The nanobody covered a mixed surface on its target, a DUF6950 domain-containing protein from Hyphomicrobiales: a stretch of helix near the N terminus, together with strands and adjoining loops that carried both hydrophobic and basic side chains.

Target sequence: MNLKAFIEAPRHHAWGGVDGDDCMTLLATWVAEITGVDPAASLRGTYRDREGADAIIAEAGGMVPLVERLVLPSLCRRVQLPADGDIAVVAGPDGHEAGAIRFGPLWAMMSLRGVMAKRWDAKAIWRPIHA

Starting nanobody (VHH) sequence: QVQLQESGGGLVQAGGSLRLSCAASGRTLDNVAVGWYRQAPGKEREFVATILEDVLIKYADSVKGRFTISRDNAKNTVYLQMNSLKPEDTAVYYCAAAINFIISEAVSESQYDYWGQGTQVTVSS

Numbering ran sequentially along each chain, with no antibody scheme applied. All structures were models, and every effect on binding was a computed estimate, untested by experiment.

In the starting model, Asn31 of the binder's CDR1 lay against target Lys118 and hydrogen bonded to the backbone of Arg119. In CDR2, Leu52, Val55 and Leu56 together covered target Phe103, Pro105 and Leu106, while Glu53 formed a salt bridge with target Arg119. CDR3 followed the target segment from Arg113 to Lys118 through backbone hydrogen bonds and also reached Ile7, Glu8 and Pro10. Each mutant was built on, and compared with, the best design so far, called the reference.

E53R/I102T, in CDR2 and CDR3, gave a large predicted loss. The mutant could not be placed reliably on the target, so only the old contacts offered clues. Arginine put a positive charge where Glu53 had paired with target Arg119, and threonine put a hydroxyl where Ile102 had rested against target Arg113, Gly114 and Met116. Either could have done the damage.

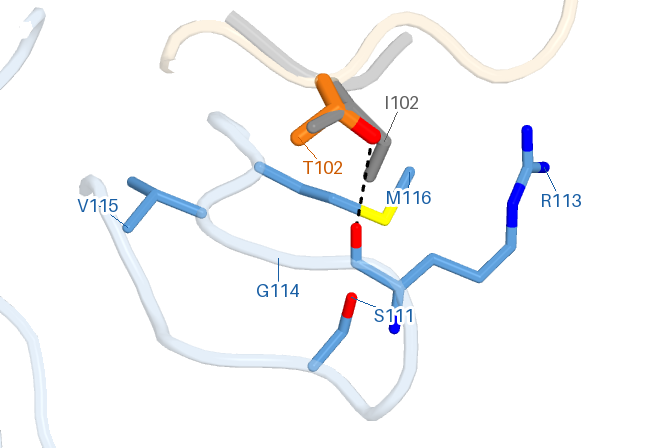
Binder substitution I102T beside target Arg113, Gly114 and Met116, with the old side chain gray, the new one orange and target residues blue. Only one of the repeated predictions is pictured each time, with dashes for its possible hydrogen bonds; the text goes by what most predictions agree on, which may be fewer bonds.

N31G/L56V brought a predicted gain and became the reference. Glycine gave up the contacts of Asn31 in CDR1 and only grazed the target, while the smaller Val56 still met target Phe103. Their neighbors rearranged: binder Asp30 settled against target Arg119, Glu53 moved its packing from Arg119 to Pro105, and Val55 left Pro105 and Leu106 for Phe103. This reseating may have helped, though neither substitution could be credited alone.

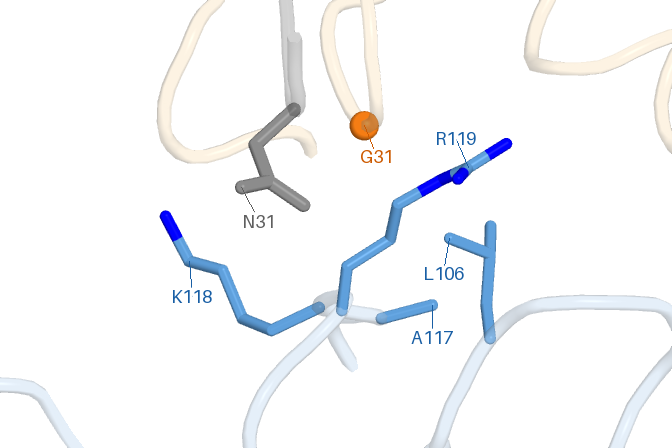
Binder substitution N31G with target Leu106, Ala117, Lys118 and Arg119.

A large predicted loss followed L52N/V56D, both in CDR2. Leu52 and Val56 had covered target Leu106 and Phe103, respectively, whereas their polar replacements hardly reached the target. The new contacts made by binder Asp30, Glu53 and Val55 also disappeared. Amides and carboxylates are costly to strip of water, and this nonpolar patch probably offered little in return.

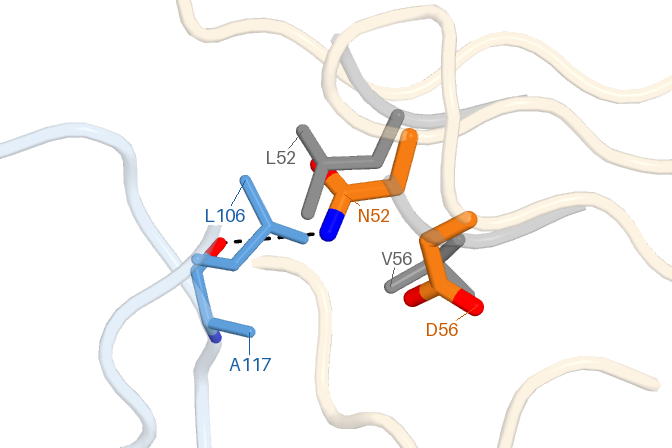
Binder substitutions L52N/V56D near target Leu106 and Ala117, with the old binder superposed on the new pose.

K58H/I102D also produced a large predicted loss. Position 58 in CDR2 had little contact with either side chain, the histidine just brushing target Glu8. In CDR3, Asp102 stayed against target Gly114 and hydrogen bonded to the Val115 backbone, but lost the isoleucine's packing against Arg113. A charge pressed so close to the target's main chain seemed the likelier cause, although the histidine could not be excluded.

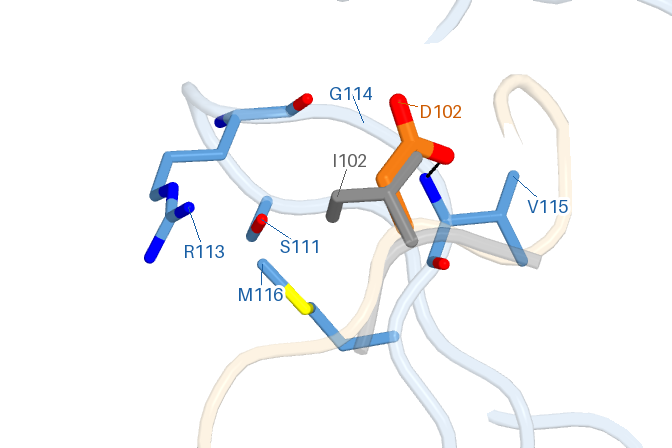
Binder substitution I102D alongside target Arg113, Gly114, Val115 and Met116.

G31D, made alone, yielded a predicted gain and was carried forward. Where glycine had scarcely made contact, aspartate lay against target Lys118 and Arg119 and hydrogen bonded to the Arg119 backbone. It thus recovered the interactions of the original asparagine, with a negative charge that plausibly suited these two basic residues. Elsewhere, the backbone of binder Val55 gained a hydrogen bond to target Lys4, while binder Asn100 lost one to Lys118 and binder Arg27 came close to that like-charged lysine.

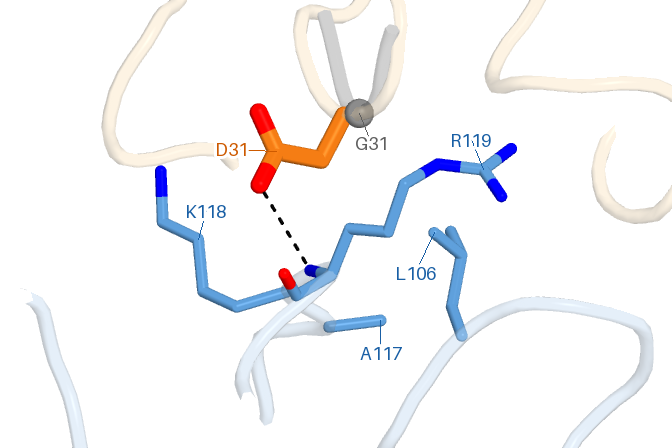
Binder substitution G31D among target Leu106, Ala117, Lys118 and Arg119.

With D30E/D31T in CDR1, the predicted loss was large. Glu30 leaned on target Arg119 much as Asp30 had. Thr31 also touched Arg119, but lacked both the hydrogen bond to its backbone and the contact with target Lys118. That pointed toward the neutral, branched threonine as a poor stand-in for aspartate, without clearing the longer acid at position 30.

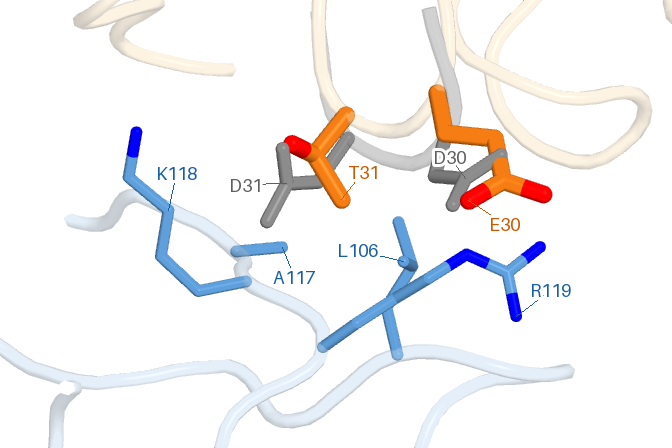
Binder substitutions D30E/D31T with target Lys118 and Arg119.

V56N led to a predicted loss. The asparagine hydrogen bonded to Glu8 on the target helix, but gave up the valine's contact with target Phe103, and neighboring binder Val55 lost its backbone bond to target Lys4. The new polar interaction apparently did not repay the loss of nonpolar packing against the aromatic ring.

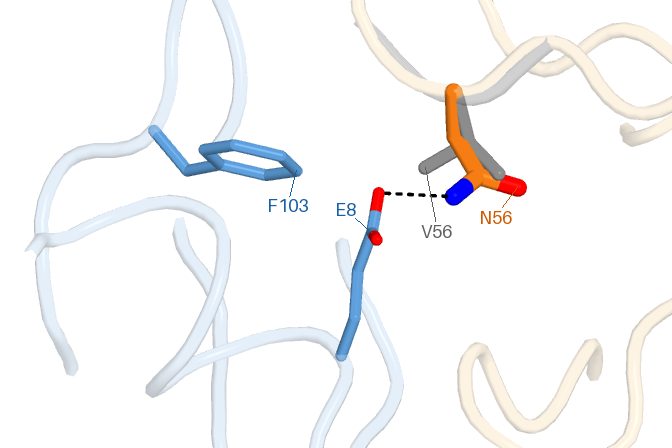
Binder substitution V56N near target Glu8 and Phe103.

V55I/I102V left predicted binding essentially unchanged, and the reference stood. In CDR2, Ile55 kept the contacts with target Lys4 and Phe103 and extended to Pro105 and Leu106. In CDR3, Val102 met the same three target residues as isoleucine: Arg113, Gly114 and Met116. Both sites seemed to tolerate an exchange of branched aliphatic side chains, though opposing effects might have cancelled.

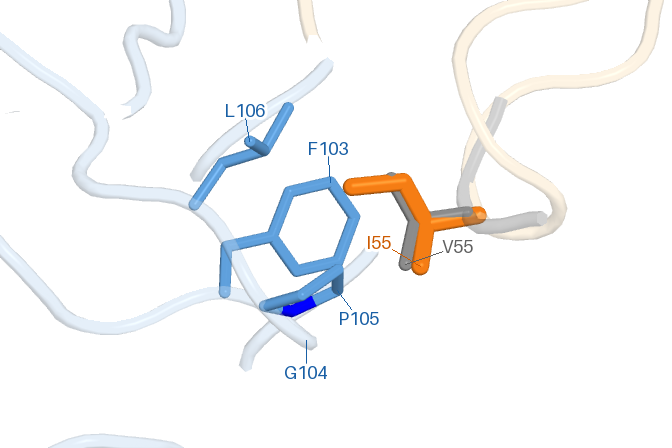
Binder substitution V55I beside target Phe103, Pro105 and Leu106.

For R27Q/L52M, the result was a predicted loss. Gln27 removed a CDR1 positive charge from the vicinity of target Lys118 and made no lasting contact of its own, while Met52 rested on target Leu106 as leucine had. The contacts did not explain this result, since easing a charge repulsion would ordinarily be expected to help.

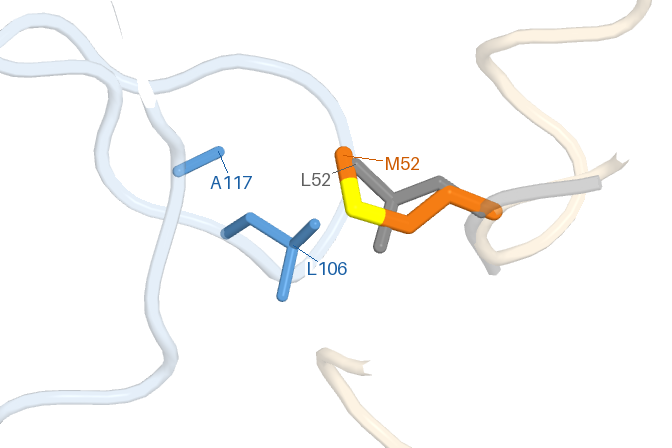
Binder substitution L52M with target Leu106 and Ala117.

L52Q/I99L likewise came out as a predicted loss. Gln52 remained on target Leu106 and added a hydrogen bond to the Ala117 backbone, and Leu99 in CDR3 preserved its main-chain bond to target Lys118. Binder Asn100 regained its bond to that lysine, but binder Asp31 lost both its packing against Lys118 and its bond to the Arg119 backbone. The cost may therefore have arisen indirectly in CDR1, through either substitution.

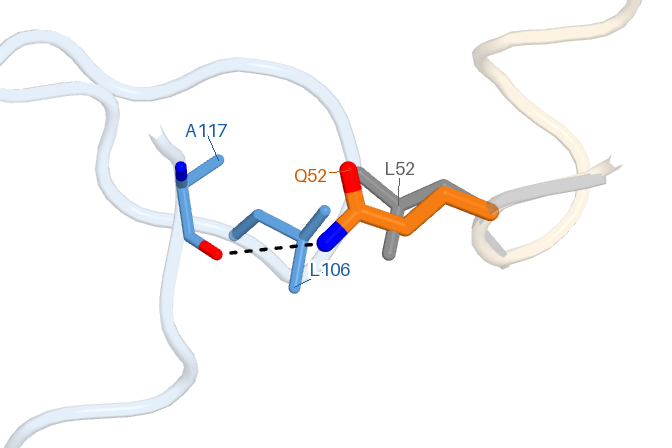
Binder substitution L52Q next to target Leu106 and Ala117.

E53R/I102P incurred a large predicted loss, and the modeling yielded no trustworthy arrangement of the complex. In the reference, Glu53 had touched target Pro105 and Leu106 and paired with Arg119, which an arginine would tend to repel. Proline, in turn, could have distorted CDR3 where Ile102 lay along the target. Both mutants carrying Arg53 also altered position 102, so the charge reversal remained a suspect only.

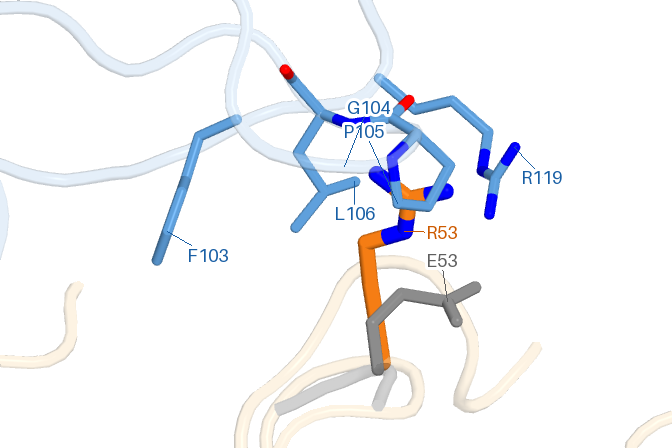
Binder substitution E53R near target Pro105, Leu106 and Arg119, with the mutant overlaid on the earlier design's pose.

V55Y/F101D showed a large predicted loss as well. Tyr55 still contacted target Phe103, but the backbone bond to Lys4 was gone, and binder Val56 came off Phe103, perhaps crowded out by the ring. In CDR3, Asp101 replaced a loosely engaged phenylalanine and formed a salt bridge with target Lys118, while adjacent Ile102 lost target Met116. The added ion pair evidently could not offset the other changes.

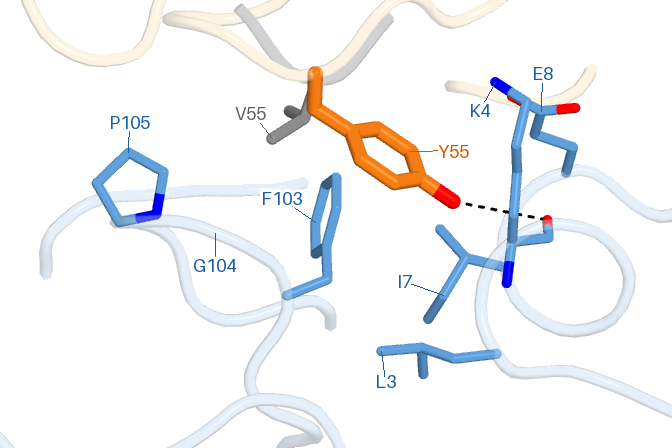
Binder substitution V55Y with target Lys4, Ile7, Glu8 and Phe103.

D31G/F101L registered neither a clear predicted gain nor a loss, and was not kept. Gly31 surrendered the aspartate's hold on target Lys118 and Arg119, and Leu101, like phenylalanine, only skimmed the target strand. Meanwhile binder Asn100 picked up a hydrogen bond to target Lys118, and binder Ile103 reached target Met116. Since aspartate had previously outperformed glycine, Leu101 may have compensated by letting its CDR3 neighbors settle.

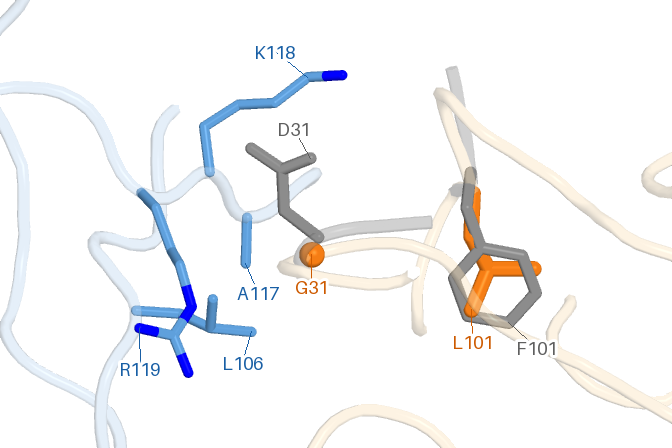
Binder substitutions D31G/F101L, shown with target Leu106, Ala117, Lys118 and Arg119.

D31E resulted in a predicted loss. Glutamate retained the charge, the contact with target Lys118 and the hydrogen bond to the Arg119 backbone, but no longer packed against Arg119. A single extra methylene separated the two designs, which suggested that this CDR1 site depended on side-chain length as well as charge.

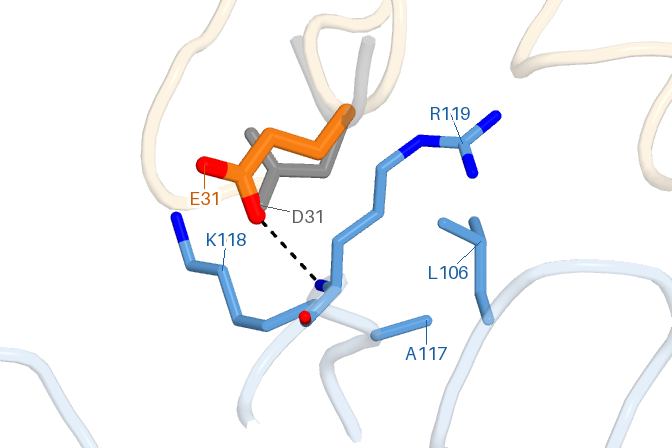
Binder substitution D31E beside target Lys118 and Arg119.

F101L/Q111E, both in CDR3, delivered a predicted gain and became the reference. Gln111 had only brushed target Arg113, whereas the similarly sized glutamate formed a salt bridge with it. Leu101 itself remained marginal, but binder Asn100 again bonded to target Lys118, and binder Ile103 took over the contact with target Met116 from Ile102. Binder Asp31 also gained a salt bridge to Lys118. Better charge pairing was an attractive explanation, but the leucine may have shared in the effect.

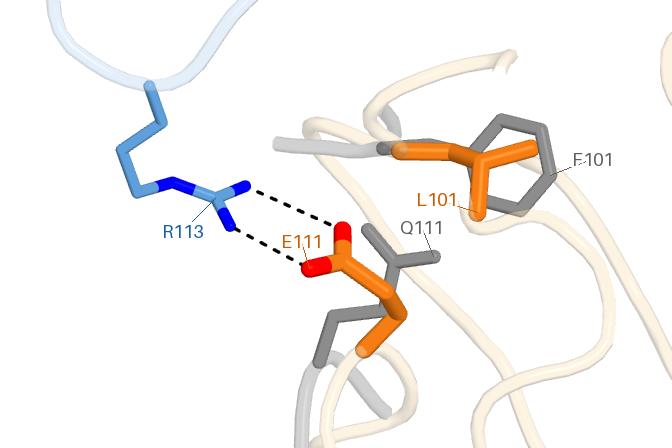
Binder substitutions F101L/Q111E with target Arg113.

A predicted loss accompanied S104G in CDR3. Serine had sat against target Pro10, and glycine left that contact vacant, merely grazing Glu8. Binder Ile103 lost target Met116, and in CDR1 Asp30 lost a backbone hydrogen bond and a salt bridge to target Arg119. Besides removing a small packing surface, glycine may have loosened the loop enough to shift the binder.

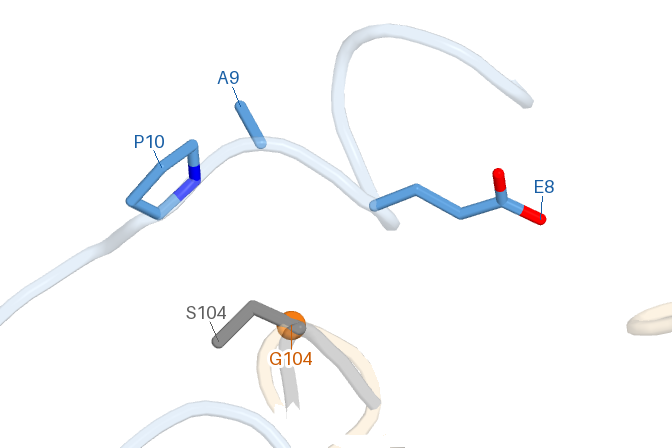
Binder substitution S104G near target Glu8, Ala9 and Pro10.

V56D on its own gave a predicted loss. Aspartate abandoned target Phe103 for a salt bridge with Lys4, which also brought it near the negative charge of target Glu8. Binder Asp30 lost its salt bridge to target Arg119 too. As with asparagine here, a polar link to the helix appeared to be a poor trade for hydrophobic contact.

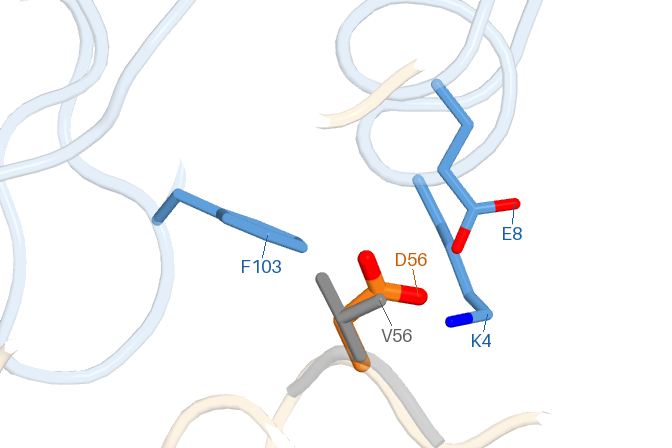
Binder substitution V56D among target Lys4, Glu8 and Phe103.

The best design overall was the F101L/Q111E mutant, which differed from the start by N31D/L56V/F101L/Q111E. It showed a large predicted gain over the starting nanobody, and its interface was modeled with confidence.

Its sequence: QVQLQESGGGLVQAGGSLRLSCAASGRTLDDVAVGWYRQAPGKEREFVATILEDVVIKYADSVKGRFTISRDNAKNTVYLQMNSLKPEDTAVYYCAAAINLIISEAVSESEYDYWGQGTQVTVSS

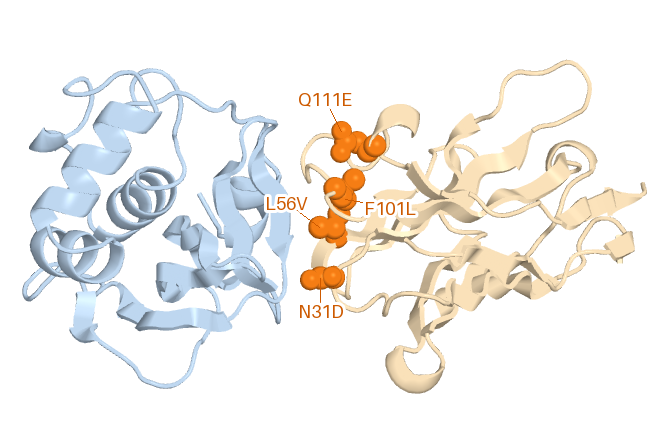
The whole final complex, with the target pale blue, the binder pale orange and side chains that differ from the start as orange spheres.

Taken together, the predictions favored a binder that met the target's basic residues with acids: Asp30 and Glu53 at target Arg119, Asp31 at Lys118, and Glu111 at Arg113. The evidence was most direct at binder position 31, where aspartate outranked both glycine and glutamate. Over target Phe103 and Leu106, they favored modest aliphatic side chains in CDR2, with leucine at 52, valine or isoleucine at 55 and valine at 56. In CDR3, the preferred arrangement held the target through backbone hydrogen bonds from Ile99, Asn100 and Ile103, with a branched nonpolar residue at 102 and serine rather than glycine at 104, against target Pro10.

The predictions argued against asparagine or aspartate at binder position 56, even when these made a new hydrogen bond or salt bridge. Less certainly, because the substitutions came in pairs, they also disfavored replacing Leu52, reversing the charge at 53, placing tyrosine at 55 or aspartate at 101, and putting a polar residue or proline at 102. Added polar contacts were favored chiefly where the hydrophobic packing survived alongside them.